# Redesigning a nanobody against a molybdopterin synthase subunit

The target is the molybdopterin synthase sulfur carrier subunit from Planctomycetaceae.

Target sequence: MNNTSTITIRLFATLREIVGQDQLTFLWHDGLTIAELKQTLLQTYPELEPQFKAIMMARNCSYCKEAQVLQPDDEIAFIPPVSGG

Starting nanobody, numbered sequentially along the chain: QVQLQESGGGLVQAGGSLRLSCAGSGRFDSISQMAWFRQAPGKEREFVSSILWRGNSGVYRDSVKGRFTIARDNAANAVYLQMNSLKPEDTAVYYCAAADESTARVYWGQGTQVTVSS

Structure prediction before any mutation:
């Protein structure tokens, strides 16, 4: 009966440090976008805002944009700029 | 195993307010997010609001922004939906949902009916 799933958000480097974990399970709903994921995280972790200015986003290992609509079981990575270490 | 129980639904006149509650039981140590959905007759279930289990405020579908507020009480394993300025379009069965990080599963309550008369 339940046809709603989750997505996985992968967090790296400073994002992982701010959130305190390297991934987060997020409830999927029809029409969910990466923009909504960012907004949801910002409501809890406002320190992410400067990090999100230069962030790259990947859906299932392919770069994507904020307007990307998500599907159940998608894996979303928030990838901060390379900093040498 | 998580079980969710909604309450607080009922009949209210347009412009009125209701506060929905969702009480959880079982293991909540791995719950990452709670959410409210709703389903009107003949329509698909639609997202209303969500809050990260560690968050202090939530996100909302556009049509309820400014009218609905989601809140959590982790000590009580509970999430609430304060619904103000209700409209007939808000009439639906409201469902609570919880996303479990350890299993990647979603648990659902049985729903509570909200009816807004004009």
């Amino acid at each position: 009966m339940n046809n709603t799933s989750t997505i996985t958000i992968r967090l790296f480097a400073t994002l992982r440090e701010i959130v305190g974990q390297d991934q987060l399970t997020f409830l999927w709903h029809d029409g969910l976008t990466i923009a909504e994921l960012k907004q949801t995280l910002l409501q809890t972790y406002p320190e992410l805002e400067p990090q999100f200015k230069a962030i790259m986003m990947a859906r299932n290992c392919s770069y994507c944009k904020e307007a990307q609509v998500l599907q159940p079981d998608d894996e979303i990575a928030f990838i901060p700029p390379v900093s040498g270490g | 195993q998580v079980q969710l129980q909604e309450s607080g639904g009922g009949l209210v006149q347009a412009g009125g307010s209701l506060r929905l509650s969702c009480a959880g039981s079982g293991r909540f140590d791995s719950i990452s997010q709670m959410a409210w959905f709703r389903q009107a007759p003949g329509k698909e279930r639609e997202f209303v609001s969500s809050i990260l289990w560690r968050g202090n405020s939530g996100v909302y579908r556009d049509s309820v922004k400014g009218r609905f507020t989601i809140a959590r009480d982790n000590a009580a394993n509970a999430v609430y939906l304060q619904m103000n300025s209700l409209k007939p379009e808000d009439t639906a069965v409201y469902y609570c949902a919880a996303a479990d990080e350890s299993t990647a599963r979603v648990y659902w309550g049985q729903g509570t009916q909200v009816t807004v008369s004009s």

Every structure and outcome here is a computed prediction, not a laboratory measurement.

## Step 1: G55V and R105P

The binder's Gly55, in CDR2, grazes target Thr44, while Arg105 in CDR3 has no lasting contact. Looking at G55V with R105P, the predicted binding verdict is strongly unfavorable. No reliable placement on the target emerges. Valine and proline both restrict the backbone, so either could distort its loop.

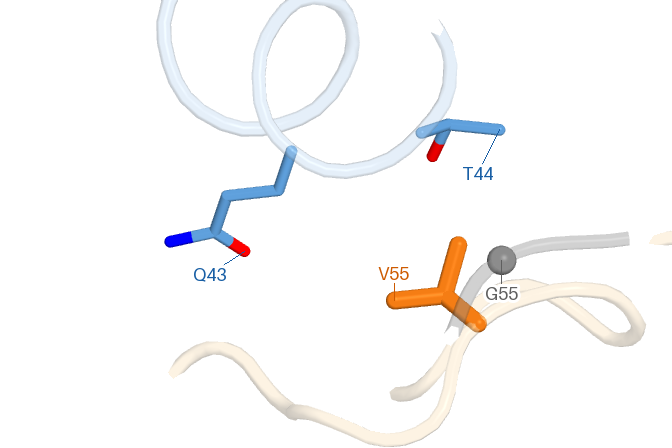
G55V near target Gln43 and Thr44, with the old side chain gray, the new one orange and target residues blue. Only one of the repeated predictions is pictured each time, with dashes for its possible hydrogen bonds; the text follows the consensus of the predictions, so the two can differ.

## Step 2: S32N and E101N

Ser32 in CDR1 and Glu101 in CDR3 both hydrogen-bond to the backbone of Thr25, in a target strand. Glu101 also bonds to target Gln21 and rests against Leu24 and Thr25. Predicted affinity following S32N and E101N turns out higher, and this becomes the baseline.

Both asparagines keep the backbone bond. Asn32 adds packing on Leu24 and Thr25, while Asn101 packs only on Leu24 and releases Gln21. The binder's Leu52 and Ala99 gain target Phe26, though a few contacts elsewhere fade. Short amides may let the strand sit closer, but the credit belongs to the pair.

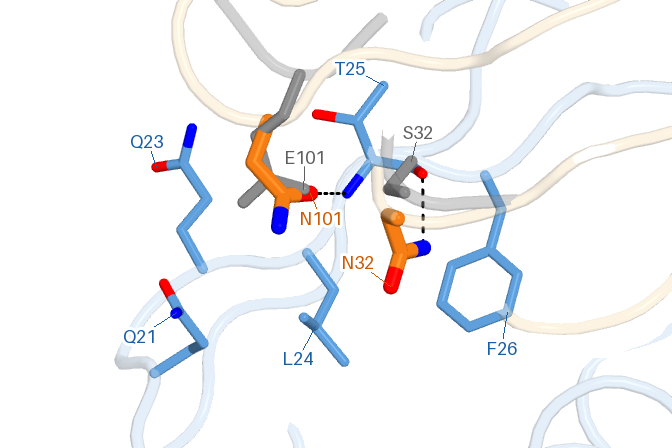
E101N and S32N beside target Gln21, Leu24, Thr25 and Phe26.

## Step 3: N32L and A99W

Asn32 holds the target's Thr25 backbone, and Ala99 in CDR3 lies against target Thr25, Phe26 and Leu27. With N32L and A99W, the modelled binder falls far behind the baseline. The complex cannot be placed with confidence. Leucine's side chain cannot hydrogen-bond, and tryptophan probably overfills the space alanine occupies.

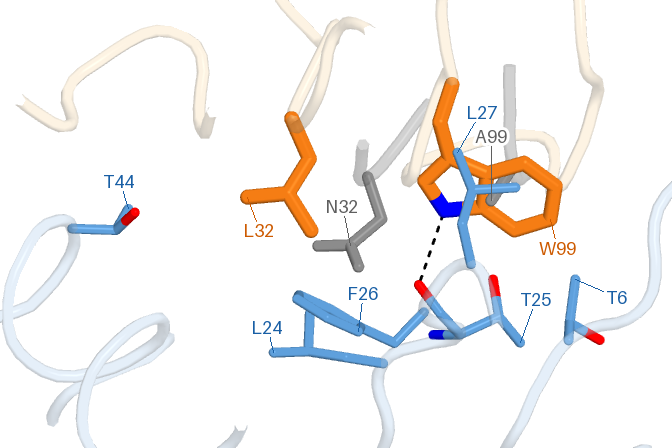
A99W and N32L along target Leu24 to Leu27.

## Step 4: R54Y and N101K

Arg54 in CDR2 only brushes target Thr44 and Tyr45; Asn101 contacts Leu24 and the Thr25 backbone. My reading of the prediction is that R54Y with N101K greatly weakens binding. There is no dependable structure to inspect, though long, charged lysine seems a poor substitute for a compact amide.

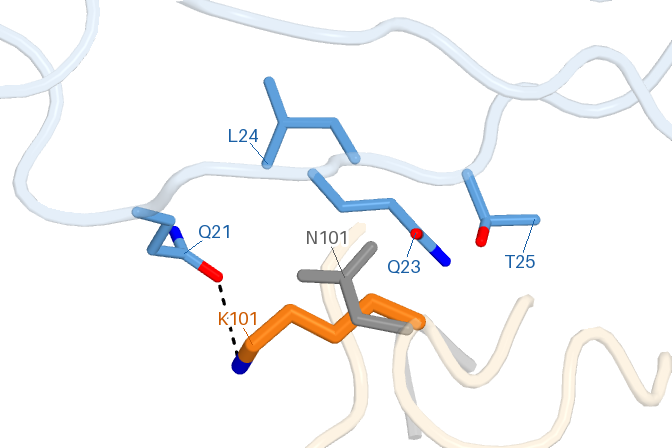
N101K near target Gln21, Leu24 and Thr25.

## Step 5: Q33M and G55H

Gln33 in CDR1 packs against target Phe26 and Leu27 and bonds to the Leu27 backbone. Gly55 skims Thr44. For Q33M with G55H, the computed verdict on binding is heavily unfavorable.

Met33 keeps the packing but loses the bond. His55 bonds to the target's Gln43 backbone and packs on Thr44, and Asn101 gains bonds too, but the binder's Leu52, Ala97 and Ala99 each lose a nonpolar contact. New hydrogen bonds apparently do not make up for a looser hold on the strand.

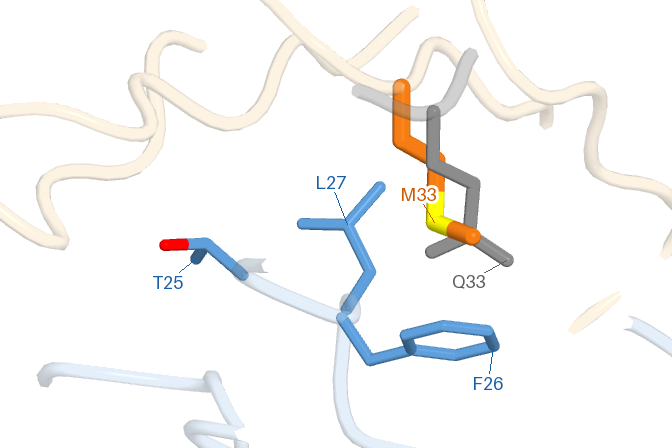
Q33M beside target Thr25, Phe26 and Leu27.

## Step 6: G58T and N101Y

Gly58 in CDR2 lies at the fringe of target Gln43, and Asn101 bonds to the Thr25 backbone. Modelled affinity after G58T and N101Y comes out much lower. No convincing complex forms. Tyrosine may crowd the strand, or threonine may strain a backbone suited to glycine.

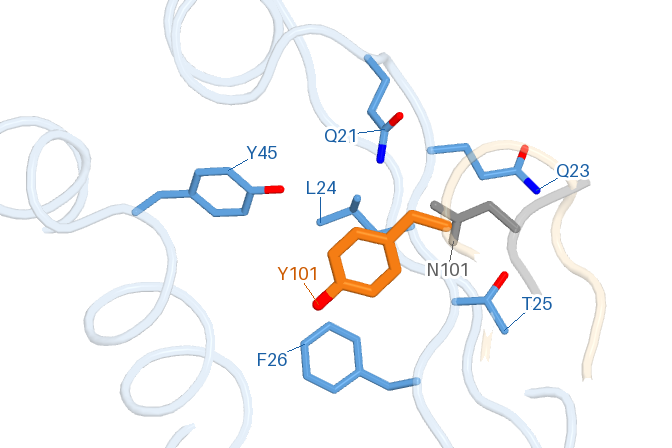
N101Y among target Gln21, Leu24, Thr25 and Tyr45.

## Step 7: N32F and G55S

Asn32 packs on target Leu24 and Thr25 and bonds to the latter's backbone; Gly55 hardly reaches Thr44. Carrying N32F and G55S, the binder shows a large predicted regression from the baseline.

Phe32 touches Leu24 and Phe26 but gives up the bond, and Ser55 makes only glancing contact. Asn101 gains bonds to target Gln21 and Gln23, while the binder's Ala97 and Ala99 lose packing on the strand. The ring may be pushing that strand away.

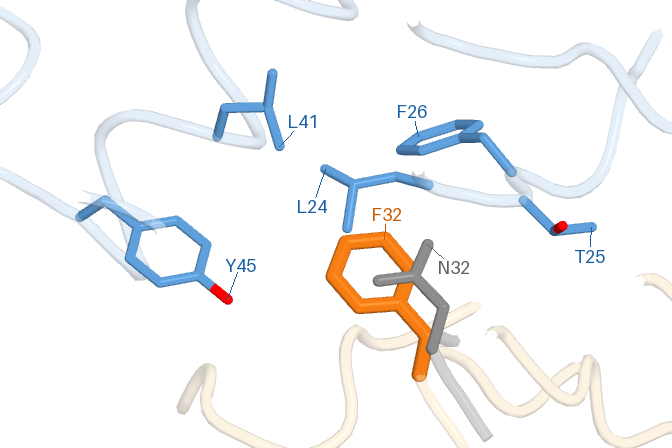
N32F near target Leu24, Thr25 and Phe26.

## Step 8: R54Y and G58L

Arg54 and Gly58 make only faint contact with the target, around Gln43 to Tyr45. The prediction suggests that R54Y with G58L weakens binding severely.

The new side chains are just as peripheral, yet the binder's Phe37 loses target His29 and Leu52 loses Leu41. The local contacts do not explain so large a drop; an altered CDR2 shape is one possibility.

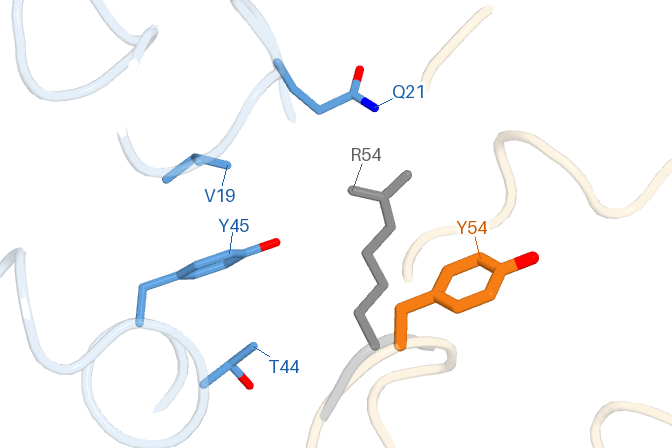
R54Y near target Thr44 and Tyr45.

## Step 9: G55Y and A99M

Gly55 grazes target Thr44, while Ala99 sits against Thr25 to Leu27. Looking at G55Y with A99M, the modelled binding verdict is sharply unfavorable. The binder's position becomes uncertain. Like tryptophan earlier, methionine may be too large for position 99, although the lost glycine could also be responsible.

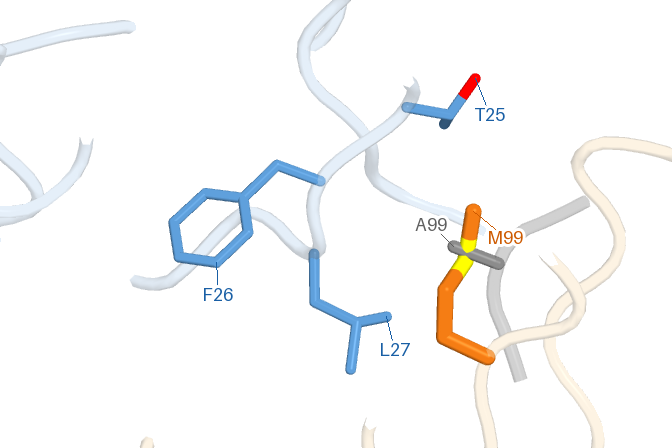
A99M facing target Thr25, Phe26 and Leu27.

## Step 10: Q33V and G55L

Gln33 bonds to the target's Leu27 backbone and packs on Phe26 and Leu27; Gly55 is barely in contact. Expected affinity following Q33V and G55L is far lower. No trustworthy arrangement results. Valine, like methionine, lacks a polar tip for that bond, and leucine removes glycine's flexibility.

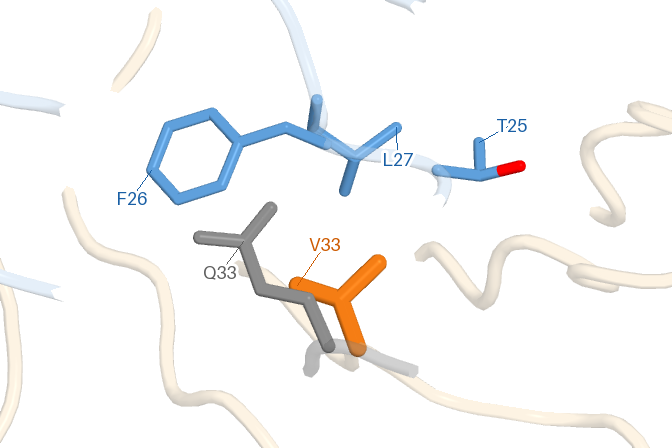
Q33V alongside target Phe26 and Leu27.

## Step 11: V59F and N101S

Val59 in CDR2 rests on Thr40 in a target helix, and Asn101 holds Leu24 and Thr25. With V59F and N101S, the computed binder lands well short of the baseline.

Phe59 touches target Glu36 and Gln39 instead, and Ser101 bonds to Gln21, leaving the strand. The binder's Ser57 gains Gln43, but Leu52 and Ala99 lose Phe26, and Ala97 loses Leu27. Both changes seem to trade central contacts for outlying ones.

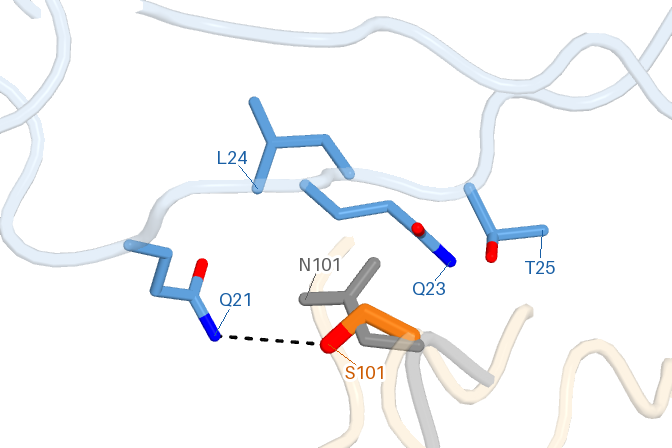
N101S near target Gln21, Leu24 and Thr25.

## Step 12: N32Q and L52F

Asn32 bonds to the target's Thr25 backbone. Leu52 in CDR2 bridges strand and helix, touching Phe26, Thr40, Leu41 and Thr44. I read the prediction as saying that N32Q with L52F weakens binding a great deal.

Phe52 keeps the same partners, but Gln32 retains only Leu24. Asn101 gains bonds, while Ala97 and Ala99 again lose strand packing. Glutamine's extra carbon may misplace the amide, or the ring may wedge the surfaces apart.

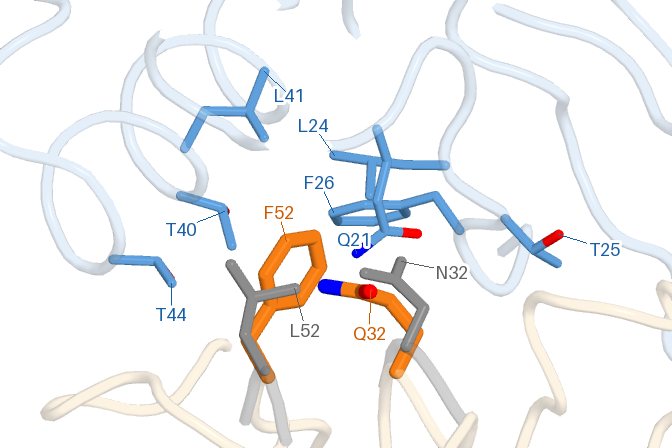
L52F and N32Q among target Leu24, Thr25, Phe26, Thr40, Leu41 and Thr44.

## Step 13: N32F and N101T

Both binder asparagines pack on target Leu24 and bond to the Thr25 backbone. For N32F with N101T, the predicted binding verdict is very unfavorable.

Thr101 keeps the bond without the packing, and Phe32 keeps only Leu24. Outlying contacts appear with target Gln43 and Thr4, but the binder's Leu52, Ala97 and Ala99 each lose one. The two asparagines probably matter because each supplies both bonding and packing.

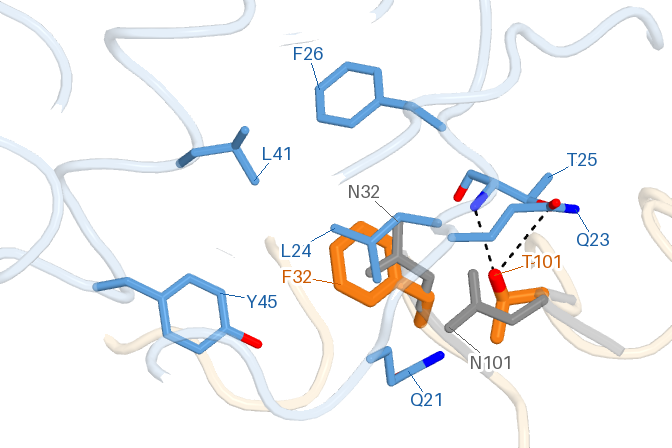
N32F and N101T around target Leu24, Thr25 and Phe26.

## Step 14: N101F and V106T

In CDR3, Asn101 contacts target Leu24 and Thr25, and Val106 leans on Leu27. Computed affinity after N101F and V106T is lower, though the drop is milder than the earlier ones.

Phe101 packs on Gln21 and Leu24 and bonds to Gln23 through its own backbone. Thr106 stays on Leu27, but the binder's Gln33 loses its packing there and Ala99 loses Phe26. The ring's contacts may partly offset the missing Thr25 bond.

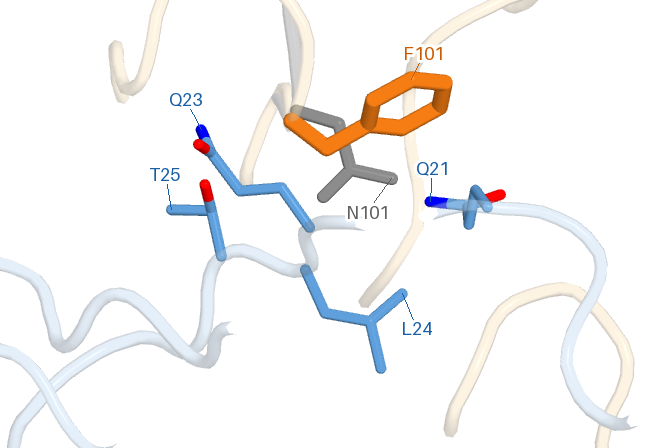
N101F beside target Gln21, Gln23 and Leu24.

## Step 15: Q33E and S57V

Gln33 packs on target Phe26 and Leu27 and bonds to the Leu27 backbone, while Ser57 in CDR2 scarcely touches Gln43. With Q33E and S57V, the binder shows a predicted improvement, and both changes join the baseline.

Glu33 keeps the bond and the Phe26 contact, though not the Leu27 packing, and Val57 now rests on Gln43. Glutamate has glutamine's reach and can accept a bond from a backbone NH, while valine offers more nonpolar surface. Either or both could account for the gain.

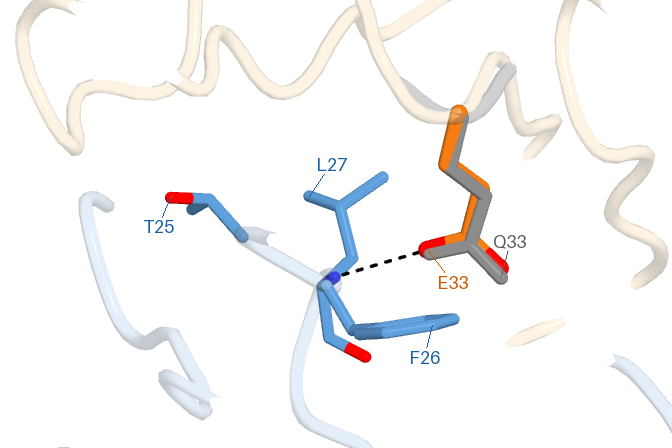
Q33E beside target Thr25, Phe26 and Leu27.

## Step 16: R54Y and N101Q

Arg54 brushes target Thr44 and Tyr45, and Asn101 holds Leu24 and Thr25. The prediction indicates that R54Y with N101Q greatly weakens binding.

Gln101 keeps those contacts and adds bonds to Gln21 and the Gln23 backbone, while Tyr54 remains peripheral. Glu33 gains packing on Leu27, but the binder's Asn32, Phe37 and Leu52 each lose some. The longer amide may shift the fit, though R54Y has also accompanied every large drop in which it was present, so blame cannot be assigned.

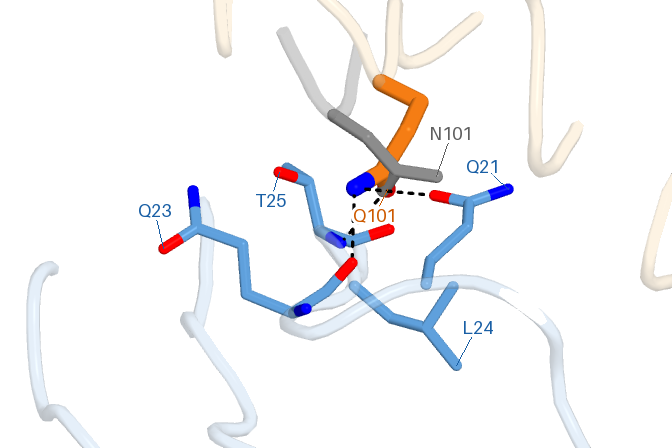
N101Q near target Gln21, Gln23, Leu24 and Thr25.

## Step 17: N32V and R54H

Asn32 grips target Leu24 and Thr25, while Arg54 lies at the edge of Thr44 and Tyr45. Looking at N32V with R54H, the computed binding verdict is strongly unfavorable. No credible complex is obtained. Valine cannot supply asparagine's side-chain bond, and histidine's contribution is unknown.

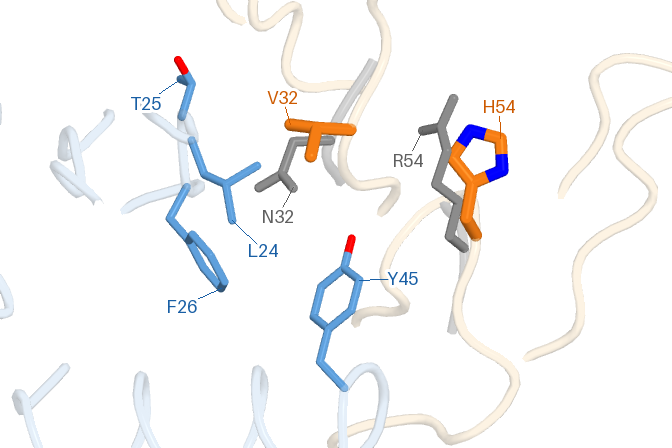
N32V and R54H near target Leu24, Thr25, Phe26 and Tyr45.

## The resulting design

The best design comes from step 15 and carries S32N, Q33E, S57V and E101N. It is predicted to bind far better than the start, with a confidently modelled interface.

Final sequence: QVQLQESGGGLVQAGGSLRLSCAGSGRFDSINEMAWFRQAPGKEREFVSSILWRGNVGVYRDSVKGRFTIARDNAANAVYLQMNSLKPEDTAVYYCAAADNSTARVYWGQGTQVTVSS

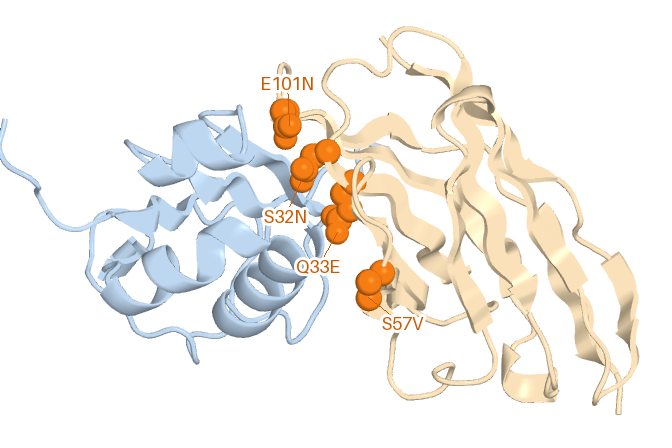
The whole final complex, with the target pale blue, the binder pale orange and side chains that differ from the start as orange spheres.

## What this target wants from a binder

The predictions favor a close fit along the target's Leu24 to Leu27 strand. Short amides at binder positions 32 and 101 pack on Leu24 and bond to the Thr25 backbone, while a glutamate or glutamine at 33 reaches the Leu27 backbone. Small Ala97 and Ala99 lie against the strand, and Phe37, Val106 and Trp108 help cover Leu27. Nearby, Phe37 and Phe47 meet target His29, and Arg45 and Trp108 meet Asn3.

Toward the target helix, the predictions favor moderate nonpolar side chains: Leu52 spanning Phe26, Thr40 and Leu41, and Val57 on Gln43.

They disfavor bulk at binder position 99, nonpolar residues at 33, and longer or nonpolar residues at 32 and 101. Designs replacing Arg54, Gly55 or Gly58 all fared much worse, although these residues hardly touch the target. Because changes always came in pairs, each of these preferences is an inference. The recurring warning is to avoid gaining outlying hydrogen bonds at the cost of packing on Phe26 and Leu27.